# Side-chain chemistry at an antibody interface with KhpA

A surface that mixes positive charge with exposed hydrocarbon poses a double problem: a binder must cover the nonpolar patches while leaving the charged groups with water or a polar partner. The RNA-binding protein KhpA from Candidatus Chisholmbacteria presents such a surface, with arginines and lysines set among aliphatic residues on helices and neighbouring strands. The binder is an antibody Fv. Nothing here has been made or assayed, so all structures and binding effects are predictions.

Target sequence: MKPLLEHLLKSIADHPDAVTVSEQQDSTGTVVLNASVHPEDMGRVIGKQGRIINAIRTLVKVKALKAGQRVLINLNEPQKSPTESSQDSPPEPPQPPTPNPDHPPKS

Starting Fv: VH: EVQLVESGGALVQPGRSLRLSCAASGFTFSDYNMHWVRQAPGKGLEWVSGIISIINEAGYADSVKGRFTISRDNAKNSLYLQVNSLRAEDTALYYCVKEAPYSDYEIAGWIRLDYWGQGTLVTVSS VL: DIVMTQFPLSLPVTPGEPASISCRSSQSLLFSNGKNYLDWYLQKPGQSPQLLIYLASNRASGVPDRFSGSGSGTDFTLKISRVEAEDVGVYYCMQNALLFTFGQGTRLEIK

A model of the two together, with the target as the first chain:
Amino acid sequence: MKPLLEHLLKSIADHPDAVTVSEQQDSTGTVVLNASVHPEDMGRVIGKQGRIINAIRTLVKVKALKAGQRVLINLNEPQKSPTESSQDSPPEPPQPPTPNPDHPPKS
Amino acid sequence: EVQLVESGGALVQPGRSLRLSCAASGFTFSDYNMHWVRQAPGKGLEWVSGIISIINEAGYADSVKGRFTISRDNAKNSLYLQVNSLRAEDTALYYCVKEAPYSDYEIAGWIRLDYWGQGTLVTVSS
Amino acid sequence: DIVMTQFPLSLPVTPGEPASISCRSSQSLLFSNGKNYLDWYLQKPGQSPQLLIYLASNRASGVPDRFSGSGSGTDFTLKISRVEAEDVGVYYCMQNALLFTFGQGTRLEIK
């Protein structure tokens, strides 16, 4: 699964050298694939209305089905708490700056 | 609006073959993964096969592996299921099913089946 | 190979009463991301299946508040707080962990 996912992402990305995929097995026996892509490639990897990431996810699950293997794919934000998206309106802390404007990546 | 119209179901003898078709409209067909799900008369649902949008890859349930072949023709906005060596247990209403867009990247590995056709009936009887 | 088992298979109810449908999987559907990969579908008479509940507890768009899902791991429950005539049909649980497997279905009928 890892080589397949890595190949697909590198084929899509404008920055294939920034693509990384890690593979772990969790306590339930599920293969967890953690993928990271260059931030400029996120829209390309996701695709319009998620079409590209949906195709990738289903393909990996189809290949894993042949081995009877459950698979989970995370993209770029593996471990934000799901409950932090619920809003109860205290002001949130400032978000960290993501791009460095003093040293932007080459486009 | 999304429309999925299945056809090609028939009454056939065991061991024969059929080609099921699904005409898709109301969305960009080539962008979406597609599936077949069947329902035997008076029984539950069974996923049969799925096919990927971006490459020519497919998956099959064990019950149909080696006998059924899913395919798509993006130029015709059509999904197909070649059903060979039919058995009595293949008698079912066959649904063409579209995958939904996935907008929540935190729900990894979840696949939404959002639109189902009305089905085409295959009856296998001696 | 994940086997999905539903109880009961037939559920007659009086309108206005609550209803409860159980689903058991042969393997845990809880992933390390804290999500349970279990969906509920309703197939109304003469219609195609429609998604009711996804990831155990989330209502799909347009699904009334009287529908709720709960459970984790291998045991899941769909509840209808007050059954209406339009709720008749067959309810399926579906695992979304190893592609797809459906339960046998629970036929909800008005008594």

Numbering is sequential along each chain and follows no antibody scheme. Binder residues are labelled heavy or light, and all others belong to the target. Each round edits the parent sequence, the best design up to that point.

At the outset, heavy D31 and heavy E57 form salt bridges with R51 and K63. Heavy N33 and heavy E99 hydrogen-bond to T58, while heavy W47, light L98 and light L99 lie against L65.

## The heavy loops along the helical face

Round 1 combines heavy I52V and heavy A100S. The isoleucine rests on A55, T58 and L59, and the alanine only grazes N54. The variant outperforms in silico and becomes the parent sequence. Valine retains T58 and L59, and serine remains marginal. As the pose shifts, heavy I54 reaches I56 and heavy P101 settles on R51 and N54. A shorter branched side chain may let the loops seat better, though neither edit can take sole credit.

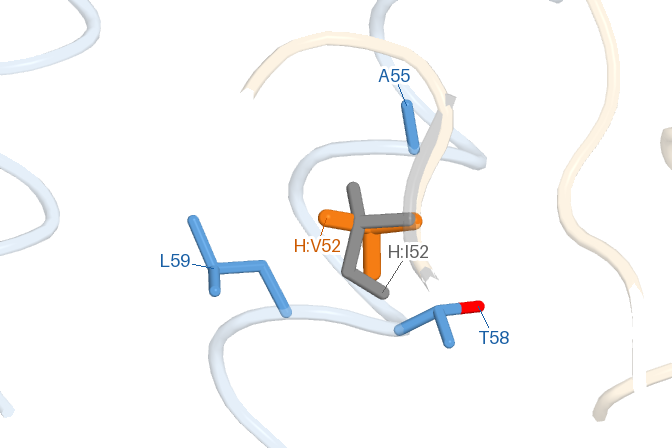
Heavy I52V beside A55, T58 and L59, with the earlier binder laid onto the new pose; the old side chain is gray, the new one orange and the target blue. Dashes in these pictures mark polar contacts in a single prediction; the description keeps to bonds found in a majority of the models.

Round 2 pairs heavy P101I, at the proline touching R51 and N54, with heavy G109W, at a glycine whose backbone hydrogen-bonds to K61. By the model, this design is far less likely to bind, and it is dropped. No reliable pose emerges. Losing proline's constraint could reshape the loop, or the rigid indole may not fit.

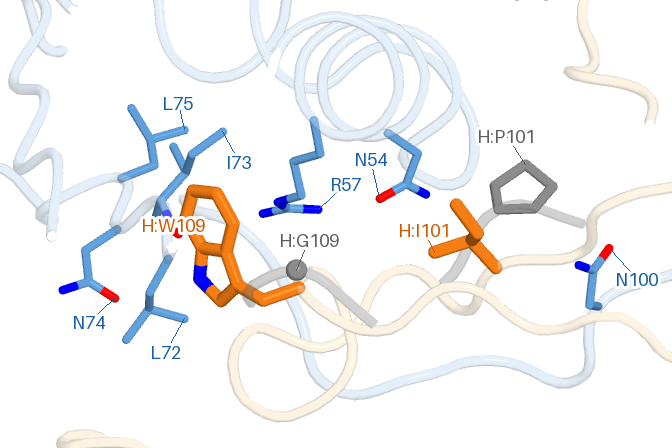
Heavy P101I and heavy G109W, with target residues including N54, R57, L72 and I73.

## Around K61 and the neighbouring strand

Round 3 introduces light L30S and light L99I. The first leucine brushes T28 and R70, and the second sits against K61, V62 and L65. Together the edits outperform in silico, and both are kept. The serine's backbone hydrogen-bonds to R70, isoleucine preserves the leucine's contacts, and heavy Y102 engages N54 in the shifted pose. A small polar residue plausibly suits the edge near R70 better than an underused leucine, but the edits are not tested apart.

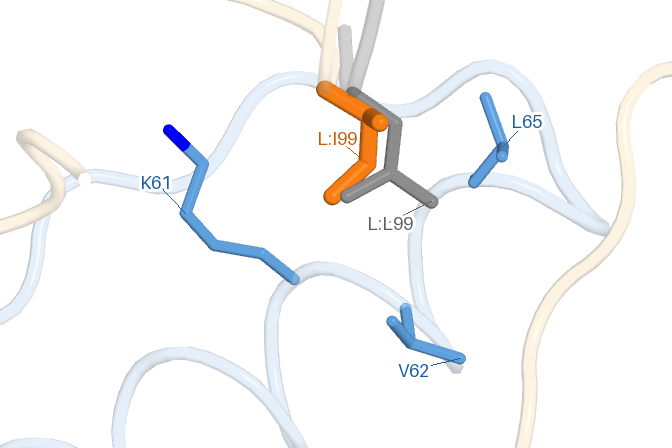
Light L99I with K61, V62 and L65.

Round 4 makes one edit, heavy G109M, where glycine offers only its backbone bond to K61. The result is more likely to bind, by the model, and is carried forward. Methionine keeps that bond and packs against R57, V60, K61, V71, L72 and I73. Heavy Y102 moves from N54 to R57, while heavy E99 and light N96 gain hydrogen bonds to N54 and K61, respectively. The flexible side chain probably fills nonpolar space between helix and strand, adapting where tryptophan may have been unable to.

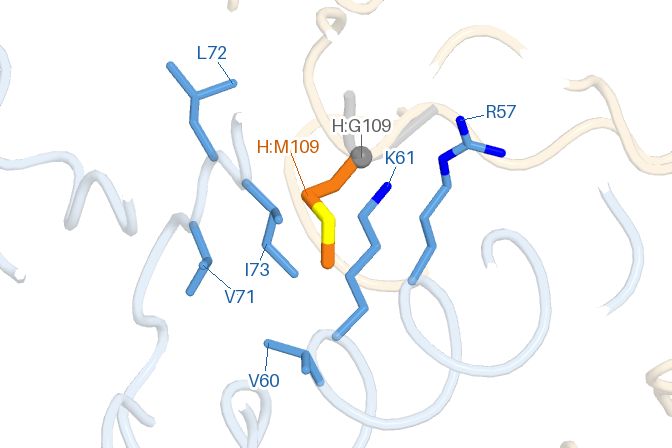
Heavy G109M amid R57, V60, K61, V71, L72 and I73, with the earlier binder laid onto the new pose.

## Heavy CDR3 and its surroundings

In round 5, heavy D104G replaces an aspartate whose backbone bonds to R57, and heavy A108M enlarges an alanine just within reach of L72. The pair underperforms in silico and is set aside. Methionine meets I73, but glycine makes no lasting contact, and heavy Y32 and heavy P101 lose interactions with R51. Glycine may loosen the loop by more than the added packing repays.

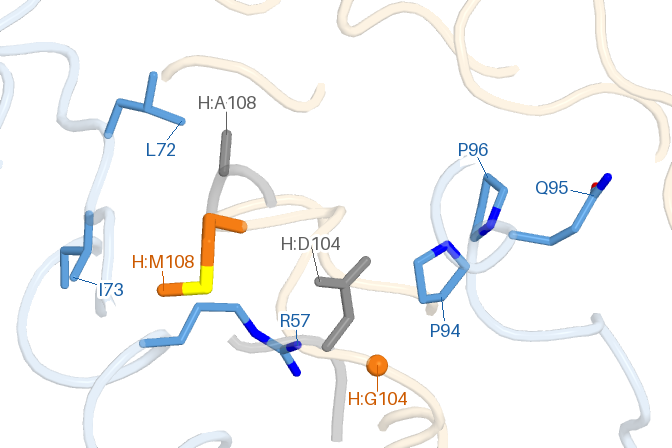
Heavy A108M and heavy D104G, with target residues including R57, L72 and I73.

Round 6 tests heavy G26A and heavy I107S, whose original residues skim H103 and Q95 in the target's proline-rich tail. The model rates the variant much less likely to bind, so the parent sequence stands. Neither replacement holds a contact. Light L98 gains a backbone bond to K61, while heavy Y32 and heavy P101 leave R51. The faint tail contacts hardly explain so large a drop, and altered loop shape may be responsible.

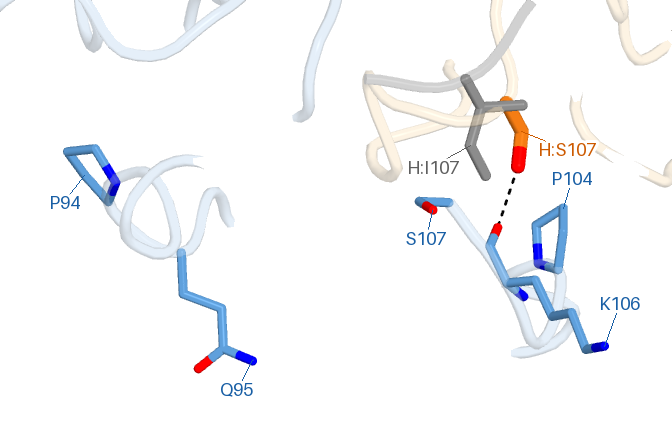
Heavy I107S, with tail residues including P94, Q95 and P104.

Round 7 exchanges two tyrosines through heavy Y102R and heavy Y105S. The first packs on R57 and P97 and bonds to R57 through its backbone; the second covers M42, L75 and E77. This variant underperforms in silico and is discarded. Arginine retains the backbone bond but brings positive charge close to R57, serine only skims the target, and heavy Y32 loses its bond to R51. Repulsion and lost aromatic packing could both contribute.

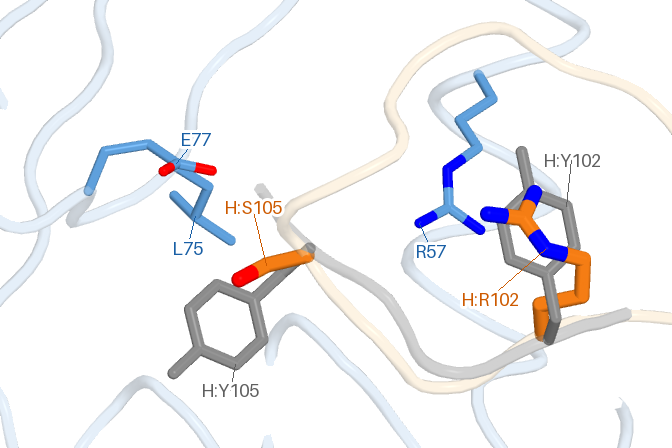
Heavy Y102R and heavy Y105S near R57, L75 and E77, with the earlier binder laid onto the new pose.

## Light CDR3 and the flanks of the heavy loops

Round 8 applies light A97D to an alanine in faint contact with K61. Binding becomes far less likely, by the model, and the edit is rejected. The complex has no dependable pose. Although a lysine is nearby, the carboxylate may lose water without reaching a geometry that allows a salt bridge.

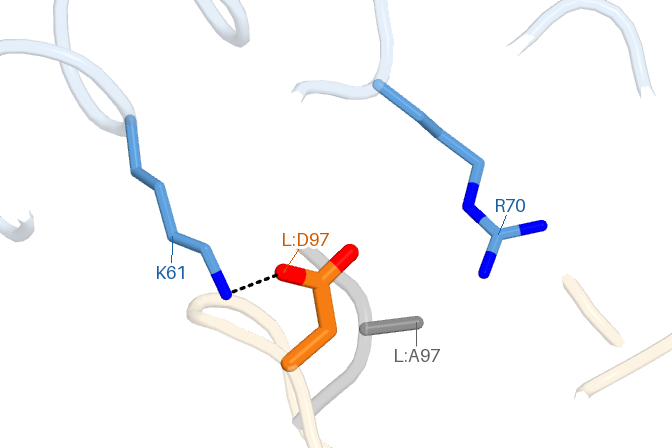
Light A97D with K61 and R70.

Round 9 joins heavy I54L, which contacts A55 as isoleucine, with heavy D104Y, at the aspartate backbone-bonded to R57. In silico the design underperforms, and it goes no further. Leucine still meets A55, while tyrosine trades the R57 bond for packing on M42 and I46. Both replacements of heavy D104 lose that bond, suggesting that aspartate helps position the loop, although each comes with another edit.

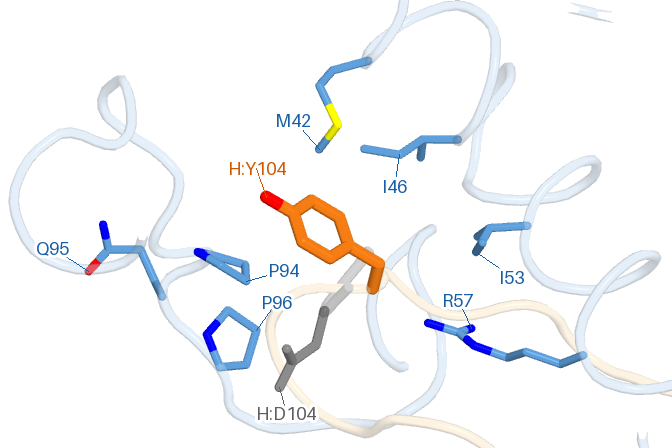
Heavy D104Y, with target residues including M42, I46, I53 and R57.

Round 10 brings heavy T28N, at a threonine with no persistent contact, and light L98F, at a leucine lying on G68, Q69 and R70. The combination underperforms badly in silico and is not retained. Asparagine stays unengaged. Phenylalanine keeps the leucine's partners and adds a backbone bond to K61, but heavy Y32 leaves R51. The larger ring may tilt the Fv at the expense of that distant contact.

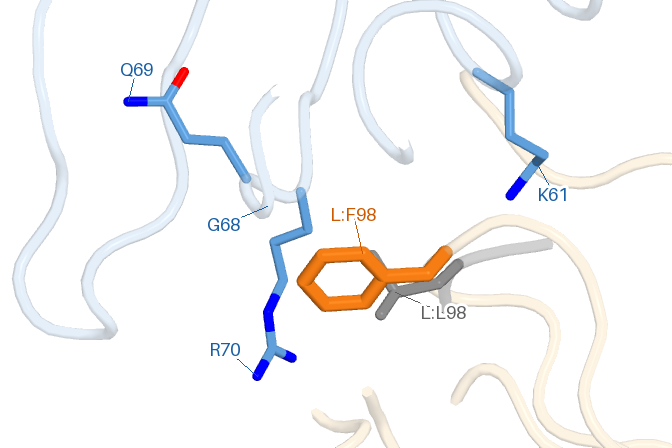
Light L98F with K61, G68, Q69 and R70, in round 10.

Round 11 couples light L98F, at the same leucine, with heavy Y115P, whose tyrosine packs on H103 and bonds to its backbone. By the model, the variant is much less likely to bind, leaving the parent sequence in place. Proline makes no stable contact, and phenylalanine bonds to K61 through its backbone but packs only on R70. Heavy P101 gains Q49, heavy E99 loses its N54 bond, and heavy Y32 again leaves R51. The repetition casts suspicion on phenylalanine without isolating it.

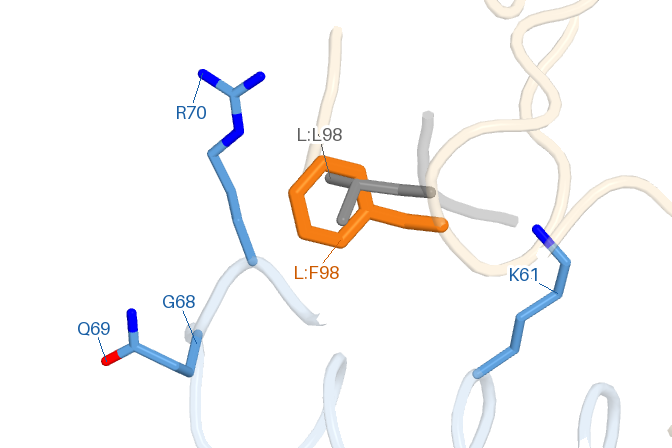
Light L98F with K61, G68, Q69 and R70, in round 11.

## The heavy chain around N54 and R57

Round 12 pairs heavy A108M with heavy R112K. The alanine grazes L72, and the arginine grazes P99. This design outperforms in silico and becomes the parent sequence. Methionine packs on I53 and I73 and bonds to R57 through its backbone, while lysine makes no steady contact. New hydrogen bonds link the backbones of heavy A58 and heavy I107 to K66 and R57, respectively, and heavy S103 to the G50 backbone. Heavy M109 gives up R57 and V60, and light L98 gives up G68. The contrast with round 5 suggests that methionine suits this nonpolar patch when heavy D104 is present, though the lysine may also matter.

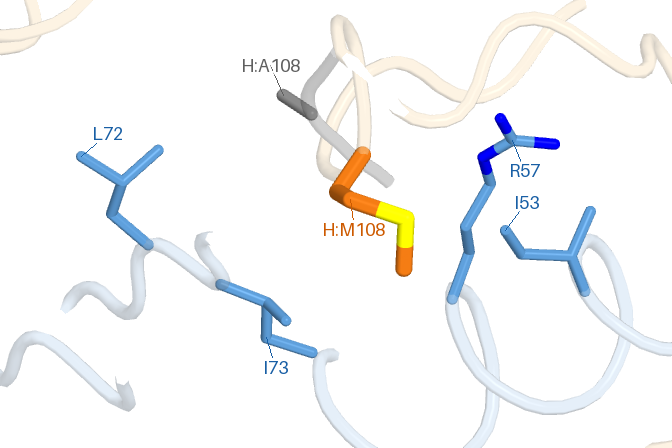
Heavy A108M with I53, R57, L72 and I73.

Round 13 tests heavy N33R and heavy Y102H. The asparagine hydrogen-bonds to T58 and the N54 backbone, and the tyrosine both packs on and bonds to R57. The variant underperforms severely in silico and is abandoned. No credible pose is found. A long cation probably cannot replace the compact amide against this basic helix, and histidine may cover R57 less well.

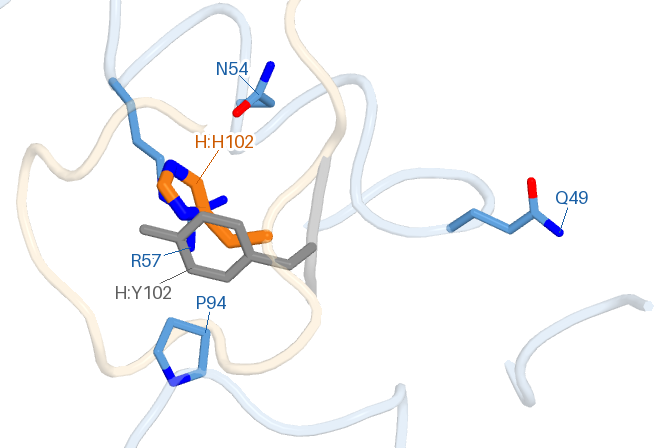
Heavy Y102H near Q49, N54, R57 and P94, with the variant laid onto the earlier design's pose.

Round 14 changes only heavy S103D, at the serine bonded to the G50 backbone. The model finds binding far less likely, and serine stays. Aspartate holds no contact. Heavy W110 and heavy I111 engage R57, but bonds from heavy Y32 to R51, heavy A58 to K66 and the heavy Y102 backbone to R57 disappear. A carboxylate cannot donate a hydrogen bond as a hydroxyl does, which may unsettle the loop.

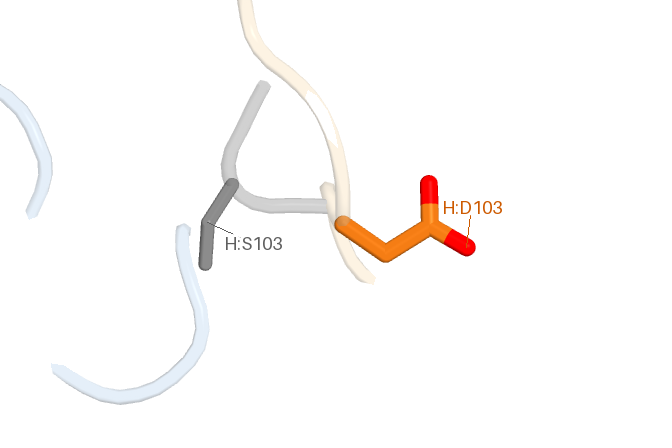
Heavy S103D, with the earlier binder laid onto the new pose and no target residue near enough to draw.

Round 15 reverses a charge with heavy E99R, where glutamate hydrogen-bonds to N54 and T58. Its in silico performance falls far below the parent sequence, and it is rejected. No trustworthy pose remains. Arginine likely crowds the site and replaces hydrogen-bond acceptors with donors on an already positive face.

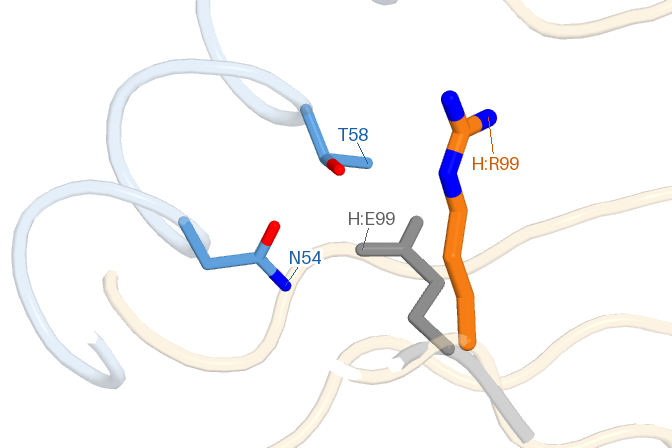
Heavy E99R near N54 and T58, with the variant laid onto the earlier design's pose.

Round 16 combines heavy Y102Q, at the tyrosine packed and bonded against R57, with light N58P, which has no regular target contact as asparagine. The pair is less likely to bind, by the model, and is not kept. Proline remains uninvolved, and glutamine retains only the backbone bond to R57. Heavy S103 and heavy I107 lose their bonds to G50 and R57. The tyrosine ring may brace both the arginine and the loop, though proline could act indirectly.

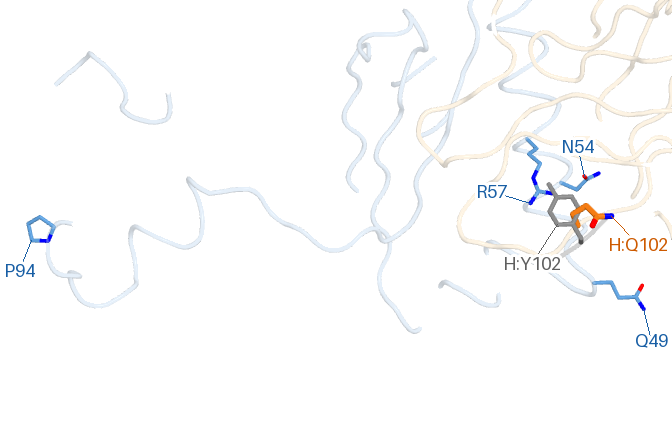
Heavy Y102Q with Q49, N54, R57 and P94.

## The interface as a whole

The best design is that of round 12, carrying heavy I52V, A100S, A108M, G109M and R112K, plus light L30S and L99I. Its interface is confidently predicted, and by the model it is far more likely to bind than the starting Fv.

Final Fv: VH: EVQLVESGGALVQPGRSLRLSCAASGFTFSDYNMHWVRQAPGKGLEWVSGIVSIINEAGYADSVKGRFTISRDNAKNSLYLQVNSLRAEDTALYYCVKESPYSDYEIMMWIKLDYWGQGTLVTVSS VL: DIVMTQFPLSLPVTPGEPASISCRSSQSLSFSNGKNYLDWYLQKPGQSPQLLIYLASNRASGVPDRFSGSGSGTDFTLKISRVEAEDVGVYYCMQNALIFTFGQGTRLEIK

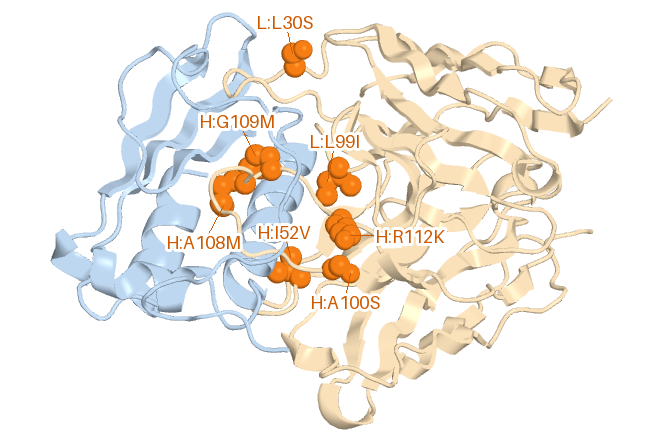
The final complex, with the target pale blue, the binder pale orange and side chains that differ from the start shown as orange spheres.

The predictions favor flexible nonpolar side chains in heavy CDR3 that reach I53 and the V71–I73 strand. Heavy M109 has the most direct support, with heavy M108 beside it. Branched aliphatic residues suit heavy 52 against A55, T58 and L59, and light 99 against K61, V62 and L65. Tyrosine is favored at heavy 102 against R57 and at heavy 105 over M42, I46 and L75.

Polar contacts appear to need precise placement. Heavy N33 and heavy E99 serve N54 and T58, heavy S103 meets G50, and the backbones of heavy D104 and light S30 meet R57 and R70. Heavy D31 pairs with R51, and heavy E57 with K63 and K66. Heavy Y32 and heavy P101 also hold R51, and the tyrosine's bond is missing from many poorer variants.

The predictions disfavor arginine at heavy 99 and aspartate at light 97 or heavy 103, so acidity alone does not satisfy this basic target. Paired edits also argue, less directly, against arginine at heavy 33 or 102, bulky rings at light 98 or heavy 109, and replacing heavy P101, D104 or I107.